Target: guanylate kinase from Eubacteriales.

Target sequence: MTASPNKKGTLFVLSGPSGAGKGTLIQRVFELDNSFYYSVSATTREMREGEQDGVNYFFLTREKFEELINKNELLEYTEFCGNYYGTPTRMIDEKLNNGISVILEIETDGASQIKKKRPDCKSIFILPPSYEVLAHRLKKRNTETEEKIQRRLARAKEELLEAEKYDFKVINDELETAAQELLDILKNN

Starting minibinder sequence: MSEEQARRVEAAFAEIARELRERGVTFRMIRRYERVFMRLIEEYPELETMTVDEYMEFARDRL

Predicted complex (target, then binder):
């Protein structure tokens, strides 16, 4: 059954600090309820072996992407390593207008761009169980210097303070509990 | 970032992505690995030469 055509879907913007376990949480939510649309980004990078247009990304030429920029038809975008990545507004609005709620997972900077353009979106911040758990996870790894670890922990503290700006906070301690909490937010908003 | 540097970075992650796919990692998770890689490569240049196992460990708490 489809969503009611008389009610627009909700745009959910989901963010959180590195180490919060957002990926596994979102995956579990979709296993429980797959009626939401997980946003597919557009990019100007070339398609890799095994990828499919409209599945992994919408693969655009640089010229087409820049046209969207010039027409202000992107909800957010950024450039990494010589390629654009972003969320075309039309793709989101098509889902919303059909009563399908959209989950857009993005970093805090991108979330800020979206909130400015869509103040009525519902923003969700995923938190790790505690700063101490995050610190422990980072220190178990042997790929970083102590100096880089401390910089990352300081950044994480700042990101946790950013959580106060979001409509909802979900602490990802026990996966099943956090997934049900996130799902309740998605269903009741 | 220069065009030459961007090509090396793309080639490095394309190889990681191929290996992740061979291990059955979902497209959604590969996208998350990609975002971590591209966001952090300038801060952590050593990512360019990591094996897929080293990168998965680096990214584990960053996904």
């Amino acid at each position: 059954m489809t969503a009611s055509p008389n009610k627009k879907g909700t745009l959910f913007v989901l963010s959180g600090p590195s180490g919060a376990g957002k990926g596994t949480l979102i995956q579990r939510v979709f296993e429980l309820d797959n009626s939401f649309y997980y946003s597919v980004s557009a990019t100007t990078r070339e398609m890799r072996e095994g990828e499919q247009d409209g599945v992994n990304y919408f693969f655009l030429t640089r010229e087409k992407f820049e046209e969207l920029i010039n027409k202000n038809e992107l909800l957010e975008y950024t450039e990494f390593c010589g390629n654009y990545y972003g969320t075309p507004t039309r793709m989101i609005d098509e889902k919303l207008n059909n009563g399908i709620s959209v989950i857009l997972e993005i970093e805090t900077d991108g979330a800020s761009q979206i909130k400015k353009k869509r103040p009525d979106c519902k923003s969700i911040f995923i938190l790790p169980p505690s700063y101490e758990v995050l610190a422990h996870r980072l220190k178990k790894r042997n790929t970083e210097t102590e100096e880089k670890i401390q910089r990352r922990l300081a950044r994480a503290k700042e990101e946790l303070l950013e959580a106060e700006k979001y409509d909802f906070k979900v602490i990802n301690d026990e996966l099943e509990t956090a997934a049900q909490e996130l799902l309740d937010i998605l269903k009741n908003n | 970032m220069s065009e030459e540097q961007a090509r090396r970075v793309e080639a490095a992650f394309a190889e990681i992505a191929r290996e992740l796919r061979e291990r059955g990692v979902t497209f959604r998770m590969i996208r998350r690995y990609e975002r971590v890689f591209m966001r952090l490569i300038e801060e952590y240049p050593e990512l360019e030469t990591m094996t897929v196992d080293e990168y998965m460990e680096f990214a584990r708490d960053r996904l």

All structures and effects on binding described here are computed, and none has been tested by experiment.

## Step 1: Position 60

Q: What happens with isoleucine in place of the binder's Arg60?

A: The variant ranks about level with the parent sequence, the best design so far, and is not kept. Arg60, in helix 4, sits near the like charge of target Lys140, while isoleucine only grazes target Arg141. Removing that possible repulsion brings no evident benefit.

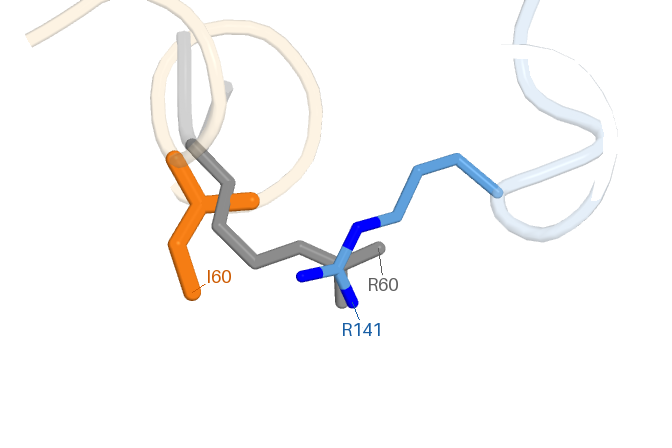
Isoleucine (orange) in place of binder Arg60 (gray), with target Arg141 (blue). These views use one predicted model apiece and draw its polar contacts as dashes; a bond that most other predictions lack is treated as absent in the text.

## Step 2: Position 44

Q: How does the binder fare with asparagine in place of Tyr44?

A: It comes out behind in the prediction, so tyrosine stays. This loop residue rests against target Lys148, and the variant cannot be placed reliably on the target. Small, polar asparagine may lack the broad surface that a ring offers a lysine side chain.

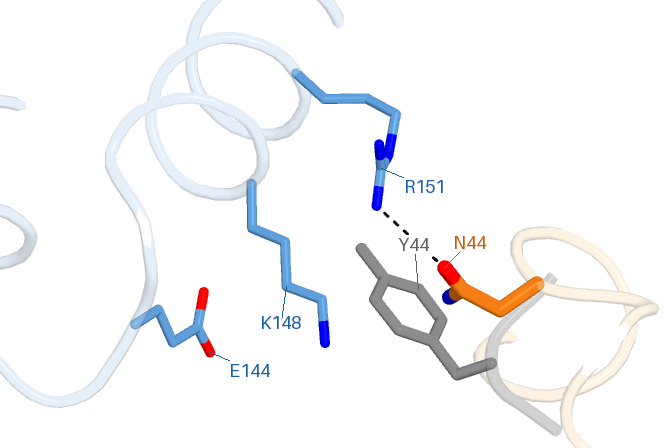
Asparagine in place of binder Tyr44, with target Glu144, Lys148 and Arg151.

## Step 3: Positions 10, 58 and 61

Q: What if the binder has aspartate in place of Glu10, glutamate in place of Phe58 and lysine in place of Asp61?

A: The combination scores below the parent sequence and is dropped. In the parent, Glu10 forms a salt bridge with target Arg48, Phe58 makes a backbone hydrogen bond to target Arg141, and Asp61 meets target Gly19 backbone to backbone. The variant has no dependable modeled position. Lysine may be unwelcome near the target's arginines, but no single substitution can be blamed.

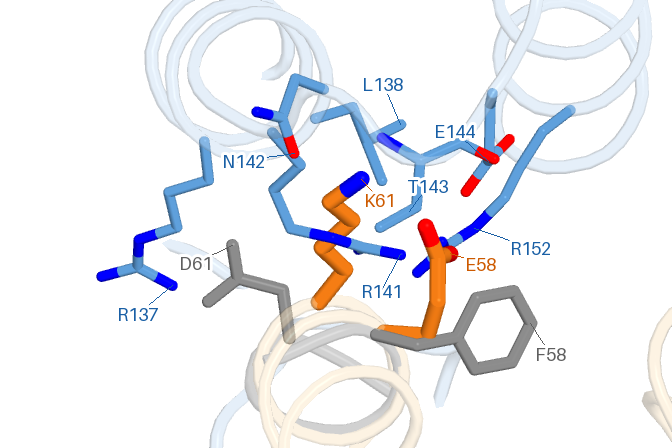
Lysine in place of binder Asp61 and glutamate in place of Phe58, overlaid on the parent's pose, with target Arg137, Arg141 and Arg152.

## Step 4: Position 21

Q: What does phenylalanine in place of the binder's Arg21 do?

A: It ranks far worse, and the parent sequence stands. Arg21, in helix 1, only brushes target Glu49 and Gly50, yet the variant's placement becomes uncertain. Such light contacts do not explain so large a loss.

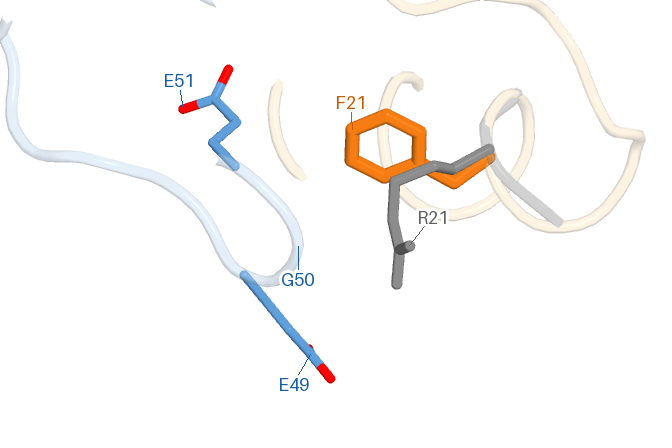
Phenylalanine in place of binder Arg21, overlaid on the parent's pose, with target Glu49, Gly50 and Glu51.

## Step 5: Position 38

Q: How does tryptophan in place of the binder's Met38 compare?

A: It underperforms in silico, so methionine remains. From helix 2, Met38 nestles against target Phe80 and Cys81. No trustworthy arrangement emerges with tryptophan, whose rigid double ring may not fit where a flexible chain does.

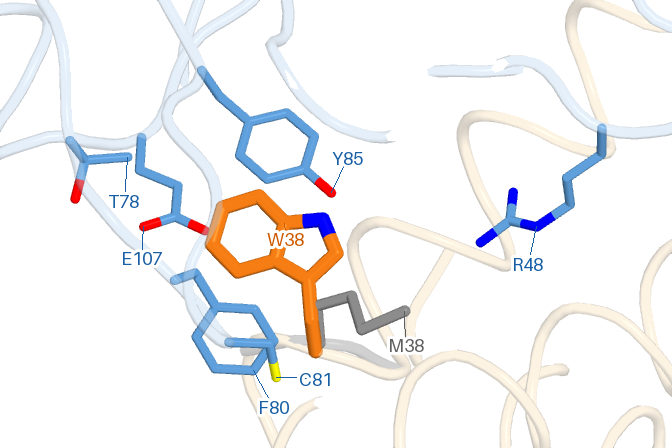
Tryptophan in place of binder Met38, with target Phe80, Cys81 and Tyr85.

## Step 6: Position 10

Q: What follows from methionine in place of the binder's Glu10?

A: The design scores below the parent sequence and is set aside. Neutral methionine cannot reproduce the salt bridge from helix 1 to target Arg48, and the modeled complex is unreliable. Negative charge probably matters here. Aspartate keeps that charge in step 3, but the accompanying substitutions obscure its effect.

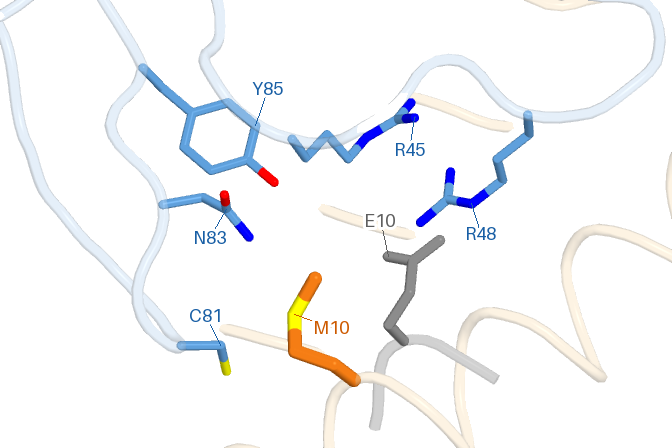
Methionine in place of binder Glu10, with target Arg45, Arg48 and Cys81.

## Step 7: Position 41

Q: Where does tryptophan in place of the binder's Ile41 rank?

A: It roughly ties with the parent sequence, which is retained. Ile41, in helix 2, scarcely reaches target Cys81. Tryptophan makes fuller contact there, and binder Asp61 gains a salt bridge with target Arg141. Binder Arg60 also comes near that arginine, so repulsion may offset the gains.

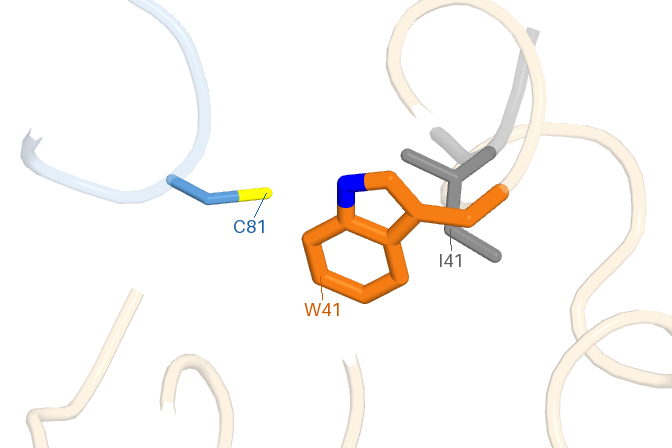
Tryptophan in place of binder Ile41, with target Cys81.

## Step 8: Position 6

Q: What is the effect of phenylalanine in place of the binder's Ala6?

A: The variant comes out behind in the prediction, and alanine stays. Ala6, in helix 1, lies just within reach of target Cys81. With phenylalanine the binder finds no convincing position, perhaps because the gap is too narrow for a ring.

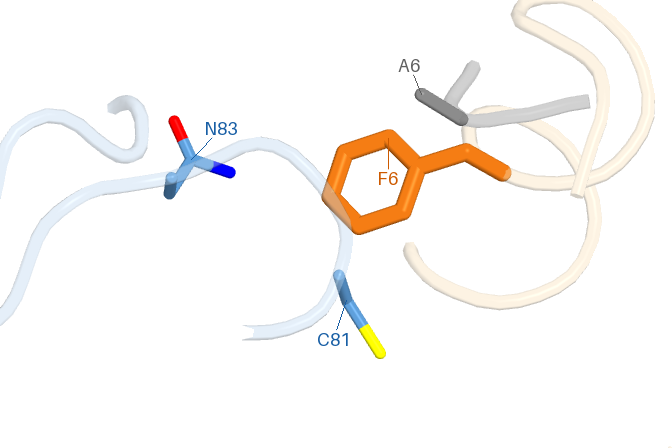
Phenylalanine in place of binder Ala6, with target Cys81 and Asn83.

## Step 9: Position 27

Q: How does the binder fare with proline in place of Phe27?

A: It ranks better and becomes the parent sequence. Phenylalanine lies against target Val55 and Asn56, while proline keeps only the Val55 contact. Elsewhere, binder Asp61 gains salt bridges with target Arg141 and Arg152, although binder Arg60 nears the like charge of Arg141. Proline often suits the beginning of a helix, and here it may help seat helix 2.

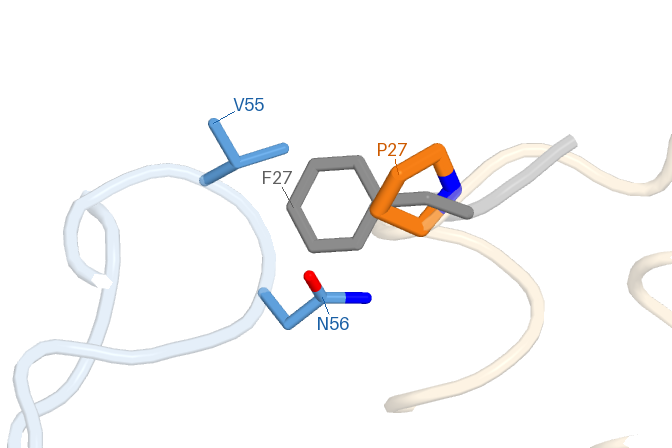
Proline in place of binder Phe27, with target Val55 and Asn56.

## Step 10: Position 34

Q: What happens with aspartate in place of the binder's Glu34?

A: It scores far below the parent sequence, so glutamate is kept. Both acids reach from helix 2 to form salt bridges with target Arg45 and Arg48. Aspartate, however, loses the hydrogen bond and packing with target Tyr57 and sits near negatively charged target Glu51. Contacts with target Ser18, Gly23 and Phe80 also disappear. Holding the salt bridges with a side chain one carbon shorter may pull the binder out of position.

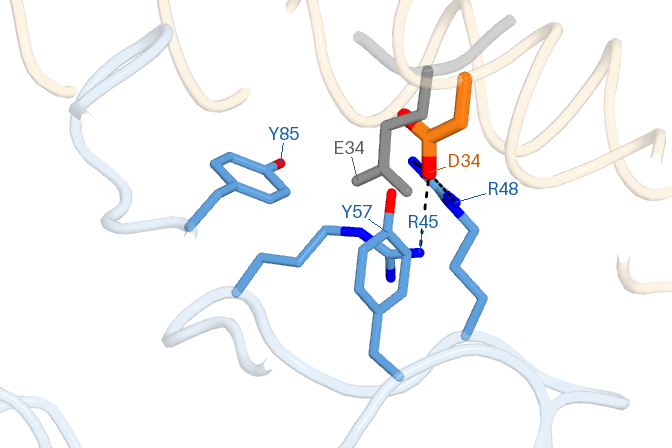
Aspartate in place of binder Glu34, with target Arg45, Arg48 and Tyr57.

## Step 11: Position 28

Q: What does phenylalanine in place of the binder's Arg28 do?

A: It outperforms the parent sequence in silico by a wide margin and is carried forward. Arg28, in helix 2, hydrogen-bonds to the backbone of target Gly23 and leans on target Ile26, Gln27 and Tyr38. Phenylalanine gives up the hydrogen bond but covers the same residues, suggesting that this patch prefers a nonpolar ring to a charge.

Packing also shifts elsewhere. Binder Ala6 and Val9 settle against target Cys81, and Val9 against target Phe80, while binder Phe13, Met29 and Met38 lose their packing with target Arg48, Gly23 and Cys81, respectively.

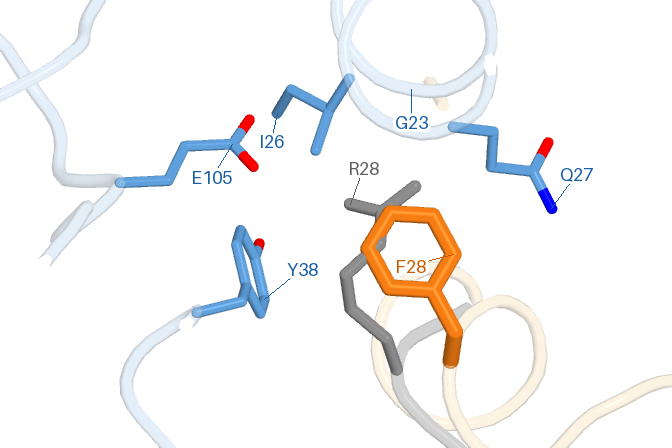
Phenylalanine in place of binder Arg28, with target Gly23, Ile26, Gln27 and Tyr38.

## Step 12: Positions 13, 17 and 39

Q: What if the binder has leucine in place of Phe13, glycine in place of Ala17 and alanine in place of Arg39?

A: Together they come out ahead in the prediction, and all three enter the parent sequence. In helix 1, Phe13 and Ala17 only skim target Arg48. Leu13 instead meets target Phe80, while Gly17 has no lasting contact. In helix 2, Ala39 gives up a salt bridge with target Glu107. Binder Glu10 gains packing with target Cys81, and binder Glu34 loses packing with target Tyr57. A closer fit around Phe80 and Cys81 may outweigh the losses, but the credit cannot be divided among the substitutions.

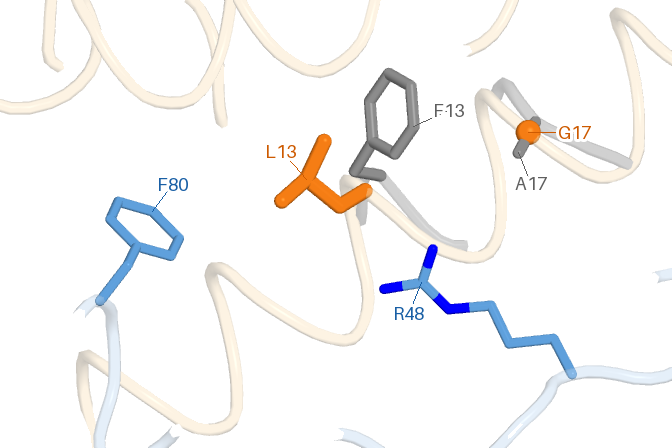
Leucine in place of binder Phe13 and glycine in place of Ala17, with target Arg48 and Phe80.

## Step 13: Position 21

Q: How does leucine in place of the binder's Arg21 compare?

A: The ranking is essentially unchanged, and arginine stays. Arg21 now hydrogen-bonds to the backbone of target Glu49 and rests on target Gly50. Leucine keeps only the latter contact, so the bond seems dispensable. The loss in step 4 may therefore reflect phenylalanine's shape more than the missing charge, though the parent differs.

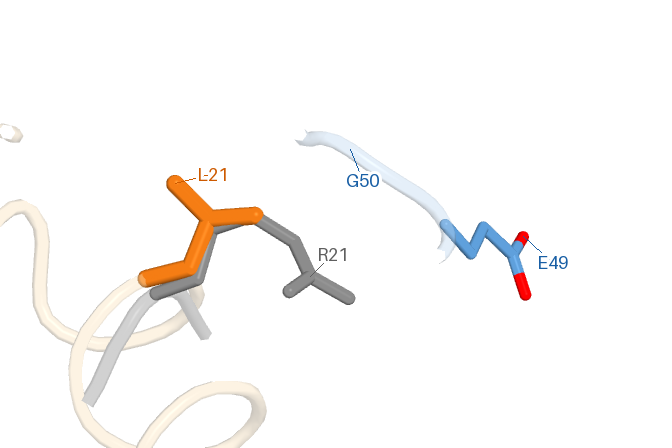
Leucine in place of binder Arg21, with target Glu49 and Gly50.

## Step 14: Positions 35, 41 and 44

Q: How does the binder fare with phenylalanine in place of Arg35, leucine in place of Ile41 and arginine in place of Tyr44?

A: It ranks worse, leaving the parent sequence as it is. Position 35, in helix 2, trades a hydrogen bond to target Tyr38 and a salt bridge with target Glu105 for packing against target Tyr57 and Tyr85. Position 41 loses target Phe80, and position 44 loses target Glu144 and Lys148. Other links to target Arg141, Arg151 and Arg152 also vanish. Step 2 suggests that removing Tyr44 contributes, but the effects are not separated here.

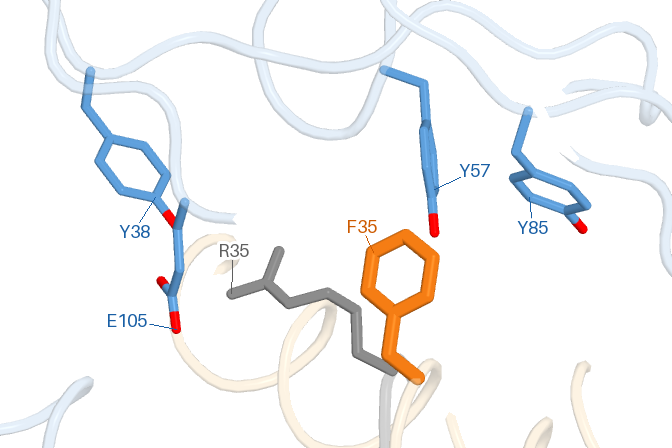
Phenylalanine in place of binder Arg35, with target Tyr38, Tyr57, Tyr85 and Glu105.

## Step 15: Position 13

Q: What follows from glutamate in place of the binder's Leu13?

A: It scores about the same as the parent sequence and is not adopted. Leucine's contact with target Phe80 gives way to a salt bridge with target Arg48, and binder Arg60 gains packing with target Arg141. Position 13 seems able to serve either a nonpolar or a charged neighbor.

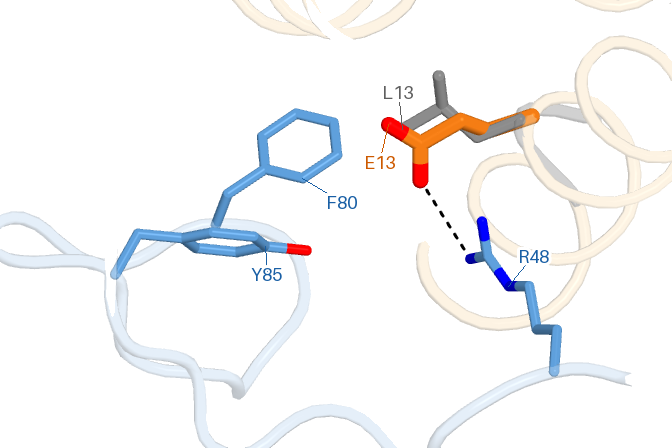
Glutamate in place of binder Leu13, with target Arg48 and Phe80.

## What the predictions favor

The best design, from step 12, ranks far better than the start and carries Leu13, Gly17, Pro27, Phe28 and Ala39.

Final sequence: MSEEQARRVEAALAEIGRELRERGVTPFMIRRYERVFMALIEEYPELETMTVDEYMEFARDRL

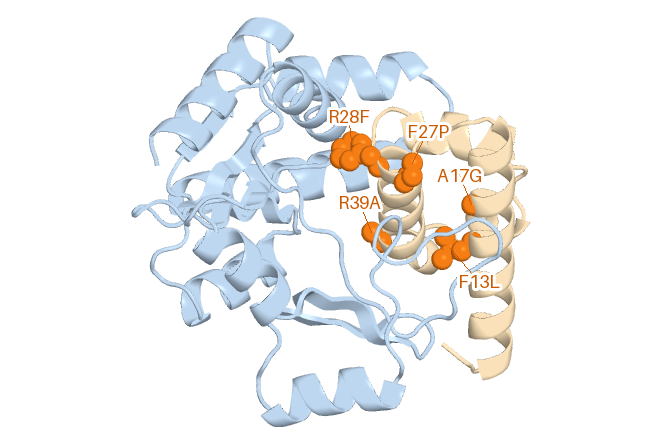
The final complex, with the target pale blue, the binder pale orange and side chains that differ from the start as orange spheres.

The predictions favor a binder whose helix 2 carries much of the interface: proline at 27 beside target Val55, an aromatic ring at 28 against target Ile26 and Tyr38, and flexible methionine at 38 on target Phe80. They also favor glutamates at binder positions 10 and 34, both paired with target Arg48, with Glu34 reaching target Arg45 and Tyr57 as well. Tyrosine is preferred at binder position 44, against target Lys148. In the final model, binder Arg32 and Arg35 pair with target Glu105, and binder Asp61 with target Arg141 and Arg152, although no step tests these alone.

Binder position 13 accepts leucine or glutamate, and 41 and 60 each tolerate a quite different side chain. The predictions argue against bulky rings at binder positions 6, 21 and 38, against removing the charge at 10 or the tyrosine at 44, and strongly against shortening the glutamate at 34.